A tryptophan on one strand of RacP, a Streptomyces protein, is the landmark of this binding site, with a phenylalanine, a tyrosine and several arginines and lysines around it. The binder is an 83-residue miniprotein. All structures and outcomes here are computed, and none has been tested by experiment.

Target sequence: MKPTVSADRIRVALSEARPAVLSFKQLVAATELSPSQTRRGLGILRDIAAQDHLPPLIWTLADGYRFSGDPVELEAYEQAIFKRKLNEFARLITDTIGPHAELDPEDEWVQLVLAQLNGIRAALDMLVRFRRGGTARVGR

Starting binder: SKYGINLSESTKEDVLKAALSVLNEWKKNGEVIELDEFLMDEIFDALMKYISTDDAIKIVSNAFDEAESGSSDEIIEAIEDVL

In silico complex, binder last:
């Protein structure tokens, strides 16, 4: 099955469920897709949602998937993404760049990469720690 | 635990075993272990067989926030620390 067909089935299932949200298992059941087809379809659907003028597709562990136009939900979702990216860069340093630096500490490439990654991590940390003044997050 | 999770020692063992089983199957299938929504959801579903939804959310959410790498050992250690 083409991944674009999977994405369209997921889009229809989410649209018909509104205002309810669907878990991953509920998406698999509603679309009659395999788990693998559902994962691929979700990735594609996120890419085309903006092109089709849909609200962003978000996911939370507690609730599952929905299209959301709520700025508070979007901020929380985006901060979760930034935290995962921060952790990914930390792992890259620990697993690869650090050992590389031990082998060749004067290498120009290693020095450049560490300088850039440290800047990226600082920016991501700032985004992850952002809190909207005076507004409590719903569902947290 | 500091997250308000009160499980018997046998239930804690079941939780850790279930999480490890998911991670082992993920590796066996050639999947890269990433701290992403798909792995979170699959571990969450596996834990739901043994504990409440609220406890499973607390365990998975806090463990994935605390894990420093995507290795199976780090994820299991993070889960154990939440328990």
């Amino acid at each position: 099955m083409k991944p674009t067909v999977s994405a369209d089935r997921i889009r229809v299932a989410l649209s018909e469920a509104r205002p309810a949200v669907l878990s991953f298992k509920q998406l698999v059941a509603a679309t009659e897709l395999s788990p693998s087809q559902t994962r691929r379809g979700l990735g594609i659907l996120r890419d085309i949602a903006a092109q089709d003028h849909l609200p962003p597709l978000i996911w939370t562990l507690a609730d599952g998937y929905r299209f959301s136009g709520d700025p508070v939900e979007l901020e929380a979702y985006e901060q979760a993404i930034f935290k995962r990216k921060l952790n990914e860069f930390a792992r890259l340093i620990t697993d690869t760049i650090g050992p590389h630096a031990e082998l060749d500490p004067e290498d120009e490439w290693v020095q450049l990469v560490l300088a850039q990654l440290n800047g990226i991590r600082a920016a991501l940390d700032m985004l992850v720690r952002f809190r909207r003044g005076g507004t409590a997050r719903v569902g947290r | 635990s500091k997250y308000g999770i009160n499980l018997s020692e046998s239930t804690k063992e079941d939780v850790l075993k279930a999480a490890l089983s998911v991670l082992n199957e993920w590796k066996k299938n050639g999947e890269v272990i990433e701290l992403d929504e798909f792995l979170m959801d699959e571990i969450f579903d596996a834990l739901m067989k043994y504990i409440s939804t609220d406890d499973a959310i607390k365990i998975v959410s806090n463990a994935f926030d605390e894990a420093e790498s995507g290795s199976s050992d780090e994820i299991i250690e993070a889960i154990e620390d939440v328990l």

Each mutant is compared with the parent sequence, the best design up to that point. Swaps are always in the binder, and the residues they are said to touch belong to RacP.

## Mutant 1

What happens with alanine in place of Trp26, tyrosine in place of Phe38 and tyrosine in place of Ser69? Trp26 grazes Arg39, Phe38 rests against Phe24, Arg39 and Leu42, and Ser69 meets Arg91.

Result: The modelled interface deteriorates, and the binder cannot be placed reliably. The added hydroxyl at 38 may suit its partly greasy surroundings poorly, though any of the swaps could be responsible.

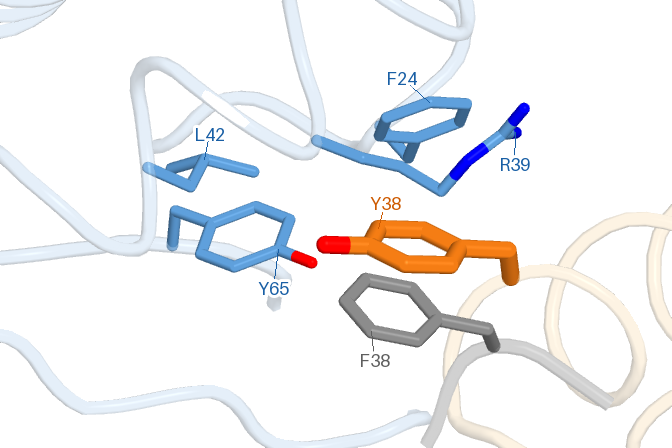
Tyrosine in place of Phe38 near Phe24, Arg39 and Leu42, with the old side chain gray, the new one orange and target residues blue. Each close-up shows one of several predicted models, with close polar atoms joined by dashes; the description keeps to bonds found in a majority of the models.

## Mutant 2

How does the binder fare with histidine in place of Leu35, tryptophan in place of Phe38 and leucine in place of Val60? Leu35 brushes Arg84, Phe38 sits against Phe24, Arg39 and Leu42, and Val60 contacts Leu61.

Result: The modelled interface deteriorates. No dependable pose emerges to show which swap is at fault.

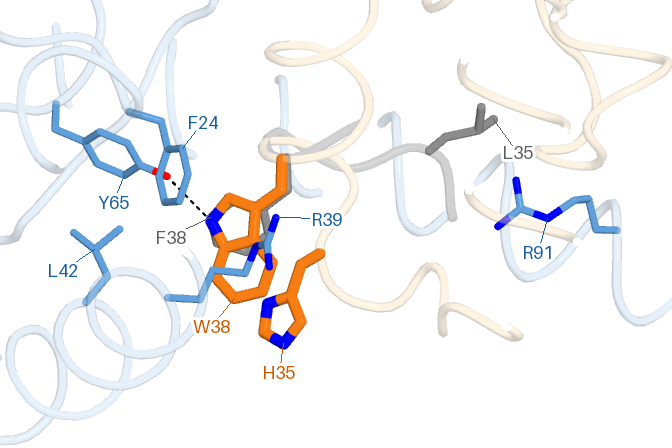
Tryptophan in place of Phe38 and histidine in place of Leu35, with Phe24, Arg39 and Arg91.

## Mutant 3

What about lysine in place of Leu35, arginine in place of Glu37 and arginine in place of Glu68? Glu37 forms a salt bridge with Arg46, lies against Trp59 and Tyr65, and hydrogen-bonds to Tyr65. Leu35 skims Arg84, and Glu68 skims Asn87 and Arg91.

Result: The modelled interface deteriorates sharply, leaving the pose uncertain. All three swaps bring positive charge toward target arginines, so repulsion is a likely cause.

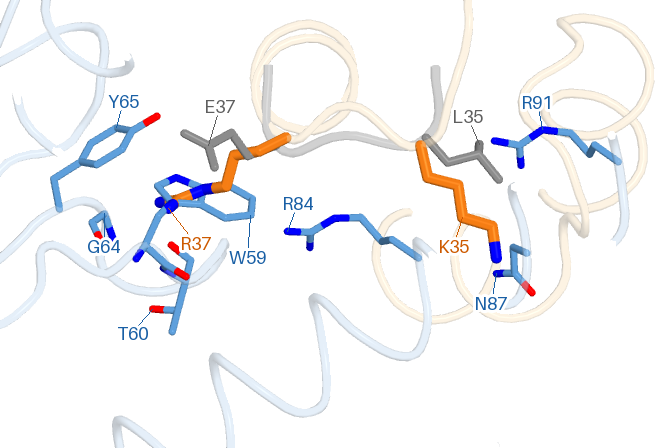
Arginine in place of Glu37 and lysine in place of Leu35, overlaid on the earlier pose near Trp59, Tyr65 and Arg84.

## Mutant 4

What follows from glutamine in place of Leu35, isoleucine in place of Ser61 and serine in place of Glu68? The old residues make only glancing contacts: Leu35 with Arg84, Ser61 with Leu61, and Glu68 with Asn87 and Arg91.

Result: The modelled interface improves, and this mutant becomes the parent sequence. Gln35 hydrogen-bonds to Arg46, and Ile61 leans on Leu61. Ser68 settles against Arg84 and hydrogen-bonds to Glu88 and, through backbone, to Arg91. The binder's Asp65 gains a salt bridge with Arg84. A small, neutral residue may fit better beside the target's acidic Glu88, but no swap is isolated.

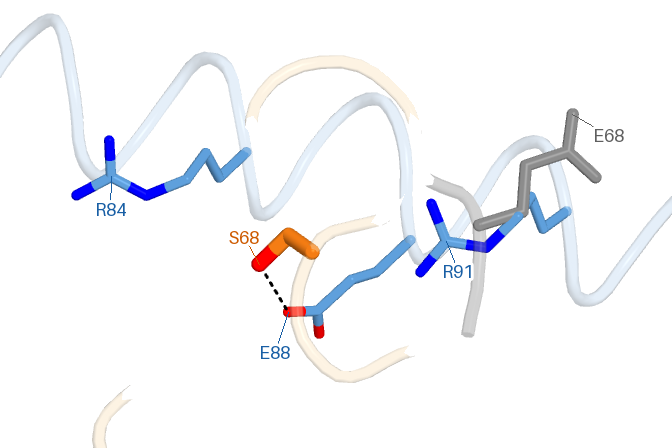
Serine in place of Glu68 near Arg84, Glu88 and Arg91, with the old binder overlaid on the new pose.

## Mutant 5

What is the effect of tryptophan in place of Asp41, leucine in place of Ala67 and valine in place of Ser69? Asp41 lightly touches Phe24 and Leu61, Ala67 grazes Arg91, and Ser69 hydrogen-bonds to Glu88.

Result: A large deterioration of the modelled interface follows, with no trustworthy pose. Valine lacks serine's hydroxyl, and the bulkier side chains may crowd the target.

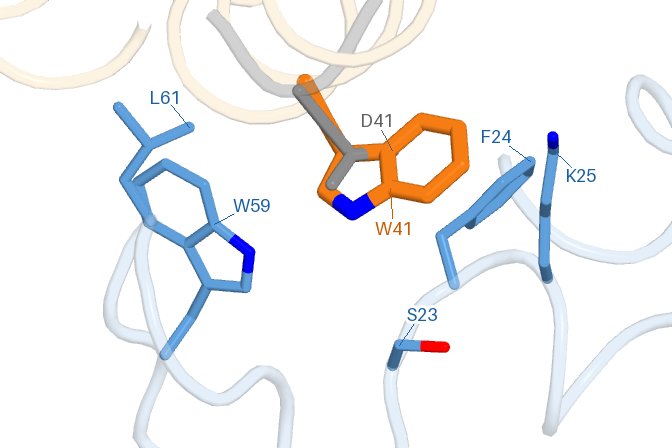
Tryptophan in place of Asp41 near Phe24, Trp59 and Leu61.

## Mutant 6

How do tryptophan in place of Phe38 and glutamate in place of Asp41 perform? Phe38 contacts Phe24, Arg39 and Leu42, while Asp41 just reaches Phe24 and Leu61.

Result: The modelled interface holds about level, and the parent sequence stays. Trp38 lies against Phe24, Pro35 and Arg39. The longer Glu41 hydrogen-bonds to Trp59 and the backbone of Phe24. Losses elsewhere, including the bond from the binder's Gln35 to Arg46, may offset these gains.

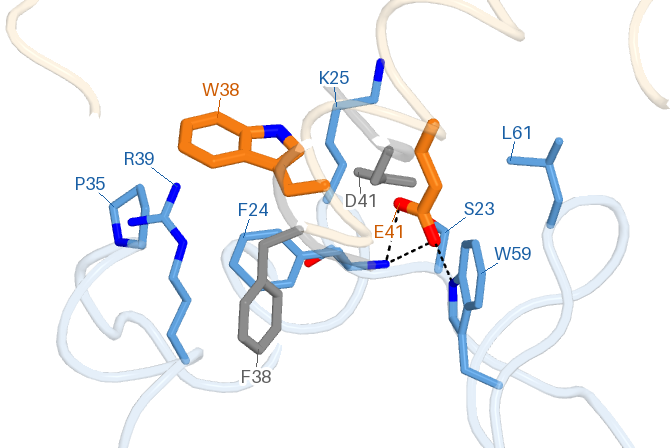
Glutamate in place of Asp41 and tryptophan in place of Phe38, with Phe24, Pro35, Arg39 and Trp59.

## Mutant 7

What comes of lysine in place of Glu37, glutamate in place of Asp65 and lysine in place of Glu66? Glu37 engages Arg46, Trp59 and Tyr65. Asp65 pairs with Lys83 and Arg84, and Glu66 has a backbone hydrogen bond with Arg91.

Result: The modelled interface deteriorates badly, and the binder's position is unresolved. Two acids become bases on a basic surface, and Lys37 probably repels the target's Arg46.

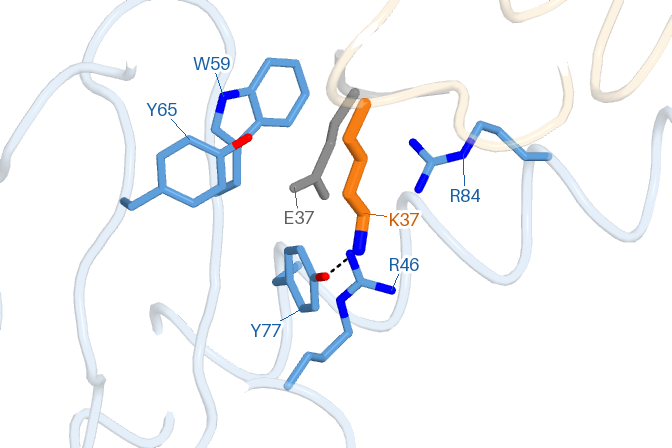
Lysine in place of Glu37 near Arg46, Trp59 and Tyr65.

## Mutant 8

What happens with tryptophan in place of Glu31 and tryptophan in place of Phe44? Glu31 makes a salt bridge with Arg39, and Phe44 rests on Leu61.

Result: The modelled interface deteriorates markedly. Trp31 finds no lasting partner, and Trp44 simply keeps the Leu61 contact. The binder also loses the Asp65 bridge to Arg84 and the Ser68 bond to Glu88. The extra bulk apparently does not repay the lost polar contacts.

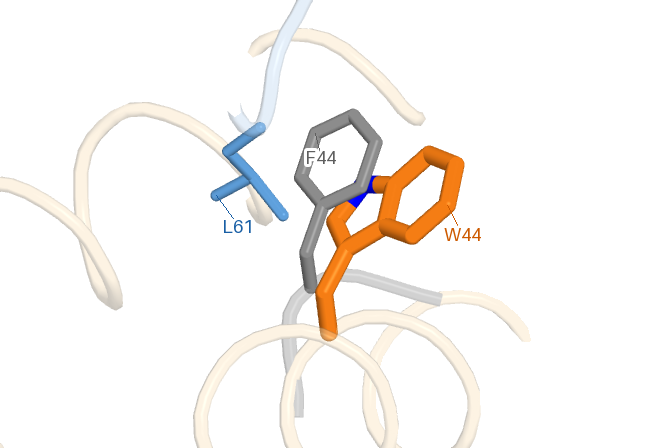
Tryptophan in place of Phe44 beside the target's Leu61.

## Mutant 9

What about tryptophan in place of Phe38, glutamate in place of Asp41 and asparagine in place of Ile61? Phe38 meets Phe24, Arg39 and Leu42, Asp41 brushes Phe24 and Leu61, and Ile61 leans on Leu61.

Result: The modelled interface improves, and all three swaps enter the parent sequence. Trp38 contacts Phe24 and Pro35. Glu41 hydrogen-bonds to Trp59 and to the backbone of both Phe24 and Lys25, whose amide groups suit a carboxylate. Only Asn61 separates this from mutant 6, so it tips the balance here, although its continued contact with Leu61 does not explain why.

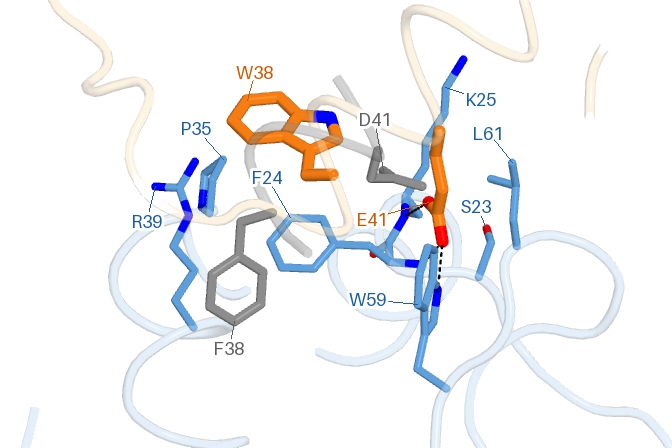
Glutamate in place of Asp41 and tryptophan in place of Phe38, with Phe24, Lys25, Pro35 and Trp59.

## Mutant 10

What do glutamate in place of Thr53 and histidine in place of Phe64 do? Thr53 has no regular partner, and Phe64 grazes Arg84.

Result: The modelled interface is essentially unchanged, so neither swap is kept. His64 lies against Trp59 and Arg84, apparently to little net effect, and Glu53 stays out of contact.

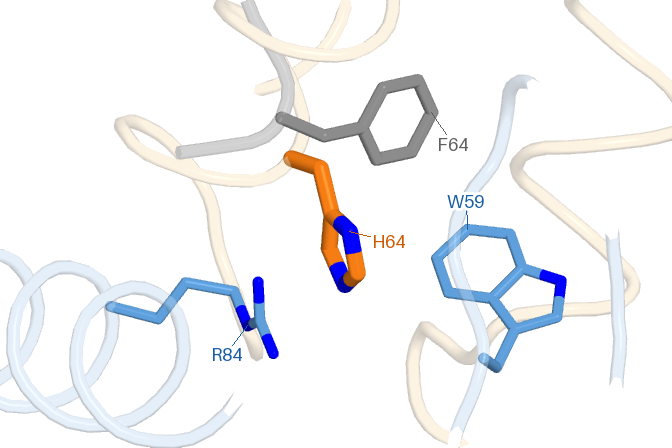
Histidine in place of Phe64 near Trp59 and Arg84.

## Mutant 11

How does the binder respond to threonine in place of Glu34, valine in place of Ile51 and histidine in place of Phe64? The first two lie in loops without stable target contacts, while Phe64 skims Arg84.

Result: This time the modelled interface deteriorates. His64 rests on Arg84, and the loop residues still engage nothing, so the contacts leave the decline unexplained.

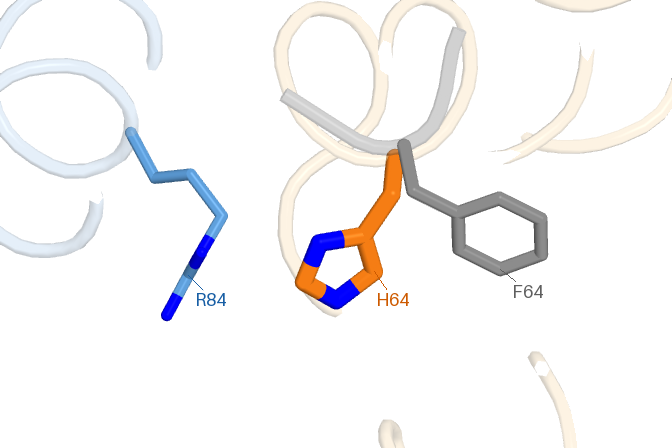
Histidine in place of Phe64 beside Arg84.

## Mutant 12

What follows from arginine in place of Glu37, isoleucine in place of Asp65 and asparagine in place of Ser68? Glu37 holds Arg46, Trp59 and Tyr65, Asp65 bridges to Lys83 and Arg84, and Ser68 touches Arg84.

Result: The modelled interface deteriorates steeply, and no convincing pose remains. Removing acids from two separate basic patches is the probable cause.

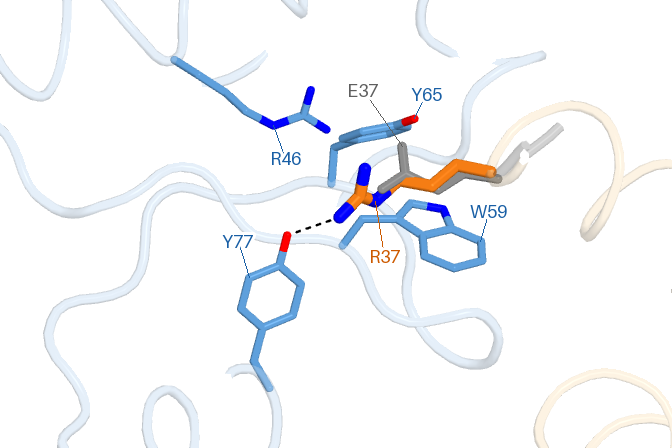
Arginine in place of Glu37 near Arg46, Trp59 and Tyr65.

## Mutant 13

What is the effect of phenylalanine in place of Glu31, valine in place of Glu41 and tyrosine in place of Ser68? Glu31 pairs with Arg39, Glu41 hydrogen-bonds to Phe24, Lys25 and Trp59, and Ser68 meets Arg84.

Result: There is a severe deterioration in the modelled interface. Phe31 only grazes Arg39, Val41 makes faint contacts, and Tyr68 lies against Glu88 and Arg91. Losing the bonds of both glutamates probably outweighs the new packing.

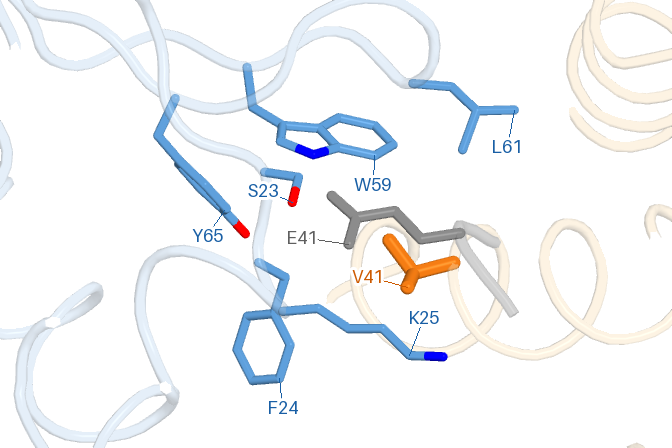
Valine in place of Glu41 near Phe24, Lys25 and Trp59.

## Mutant 14

What happens with proline in place of Glu37 and phenylalanine in place of Met40? Glu37 engages Arg46, Trp59 and Tyr65, and Met40 rests against Trp59 and Arg84.

Result: The modelled interface deteriorates. Pro37 retains Trp59 but loses Arg46 and Tyr65, while Phe40 just brushes Leu61. Even without a charge reversal, giving up the acid at 37 appears costly, though Phe40 may share the blame.

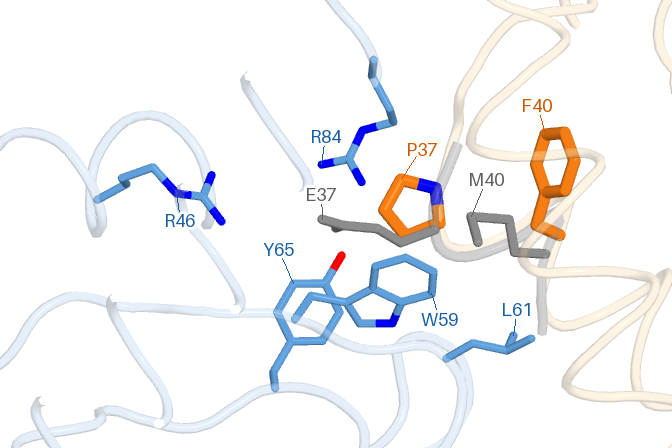
Proline in place of Glu37 and phenylalanine in place of Met40, with Arg46, Trp59, Leu61 and Tyr65.

## Mutant 15

What about lysine in place of Glu37, phenylalanine in place of Ile57 and aspartate in place of Glu66? Glu37 bonds to Arg46 and Tyr65, Ile57 contacts Ala62, and Glu66 has its backbone bond with Arg91.

Result: The modelled interface deteriorates greatly, with no reliable placement. Position 66 stays acidic here, which strengthens the suspicion that a base at 37 is harmful.

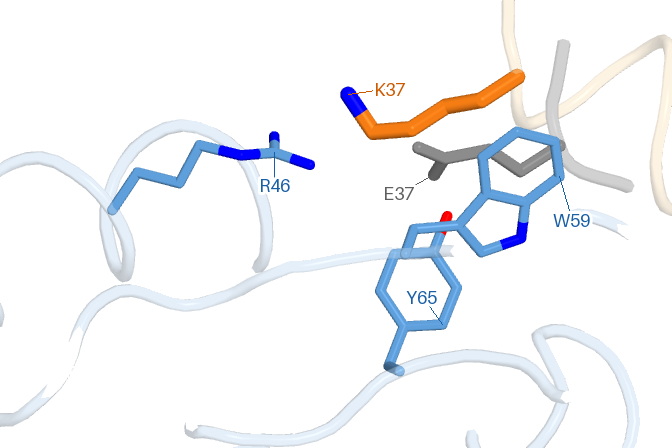
Lysine in place of Glu37 beside Arg46, Trp59 and Tyr65.

## Mutant 16

How do threonine in place of Glu34 and histidine in place of Phe64 fare? Glu34 has no consistent partner, and Phe64 lightly touches Arg84.

Result: The modelled interface deteriorates, as in mutant 11, so the decline does not require Val51. His64 rests on Arg84 and Thr34 engages nothing. Glu34 might offer long-range attraction to this basic site, but the contacts give no explanation.

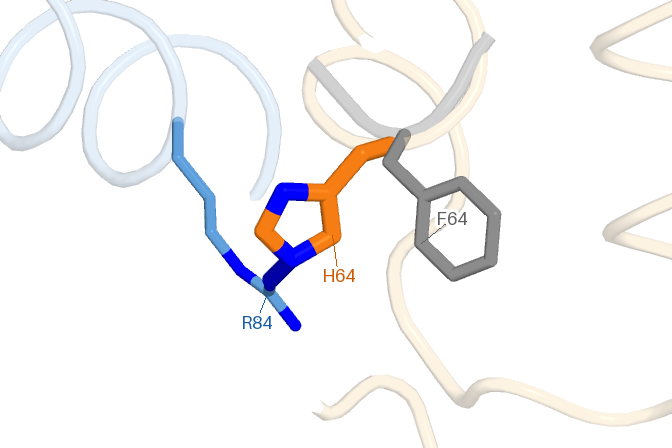
Histidine in place of Phe64, shown with Arg84.

## Mutant 17

What comes of leucine in place of Gln35 and histidine in place of Phe64? Gln35 by now has no stable target contact, and Phe64 grazes Arg84.

Result: The modelled interface improves, making this the parent sequence. His64 both touches and hydrogen-bonds to Arg84, although the binder's Asp65 loses its bridge to that arginine. The restored Leu35 makes no lasting contact. Since His64 brings no gain in its other combinations, the benefit seems to depend on context, perhaps on Leu35 shaping its loop.

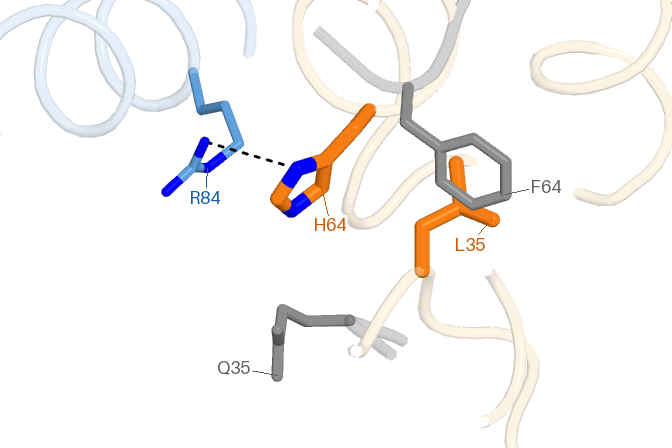
Histidine in place of Phe64 and leucine in place of Gln35, with Arg84.

## Mutant 18

What happens with aspartate in place of Glu41, valine in place of Ile57 and arginine in place of Glu66? Glu41 hydrogen-bonds to Phe24, Lys25 and Trp59, Ile57 meets Ala62, and Glu66 has a backbone bond with Arg91.

Result: The modelled interface deteriorates heavily, and the pose becomes uncertain. Aspartate may fall short of glutamate's partners, but earlier parent sequences tolerate it, so Val57 or repulsion between Arg66 and the target's Arg91 may contribute.

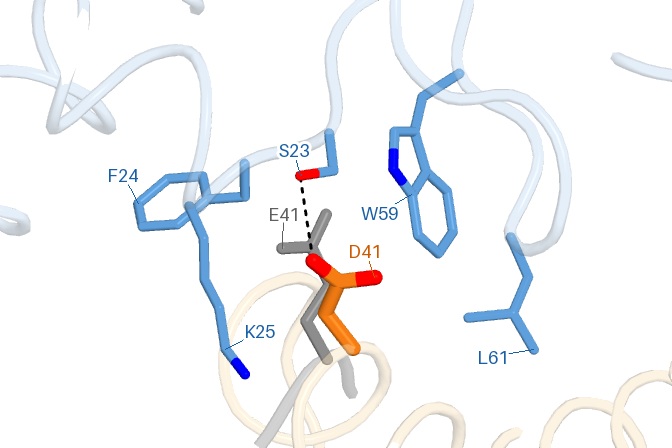
Aspartate in place of Glu41 near Phe24, Lys25 and Trp59.

## The resulting design

Mutant 17 is the best overall, with a confidently predicted interface much improved over the start. It carries Trp38, Glu41, Asn61, His64 and Ser68.

Final binder: SKYGINLSESTKEDVLKAALSVLNEWKKNGEVIELDEWLMEEIFDALMKYISTDDAIKIVNNAHDEASSGSSDEIIEAIEDVL

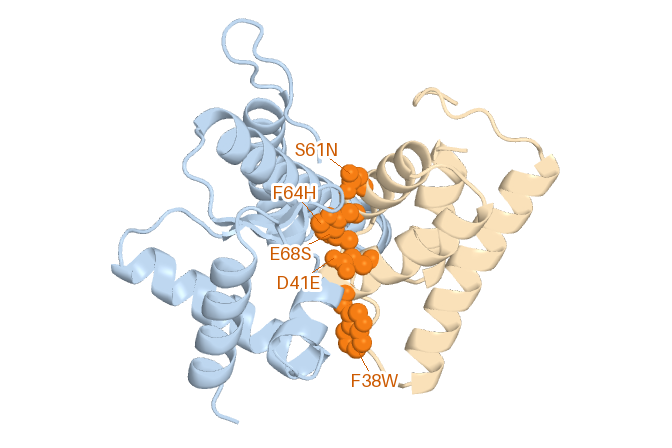
The final complex, with the target pale blue, the binder pale orange and the side chains that differ from the start as orange spheres.

## What this target wants

The predictions favor an acidic binder face with aromatic and greasy support. On the binder's second helix, Glu37 pairs with RacP's Arg46 and hydrogen-bonds to Tyr65, and every mutant replacing it fares worse. Glu41 reaches Trp59 and the backbone of Phe24 and Lys25. Asp36 pairs with Arg39, and Glu42 and Asp45 with Lys25. Trp38 covers Phe24 and Pro35, Met40 rests on Trp59, and Phe44, Ile57 and Val60 cover Leu61 and Ala62.

Further along the binder, the models favor polar side chains: Asn61 by RacP's Arg140, His64 by Arg84, Asp65 by Lys83 and Arg140, and a small Ser68 by Glu88.

They disfavor positive charge at binder positions 37 and 66, and hydrophobic replacements for the acids at 31, 41 and 65. Because the swaps always come in groups, these patterns are firmer than the verdict on any single residue.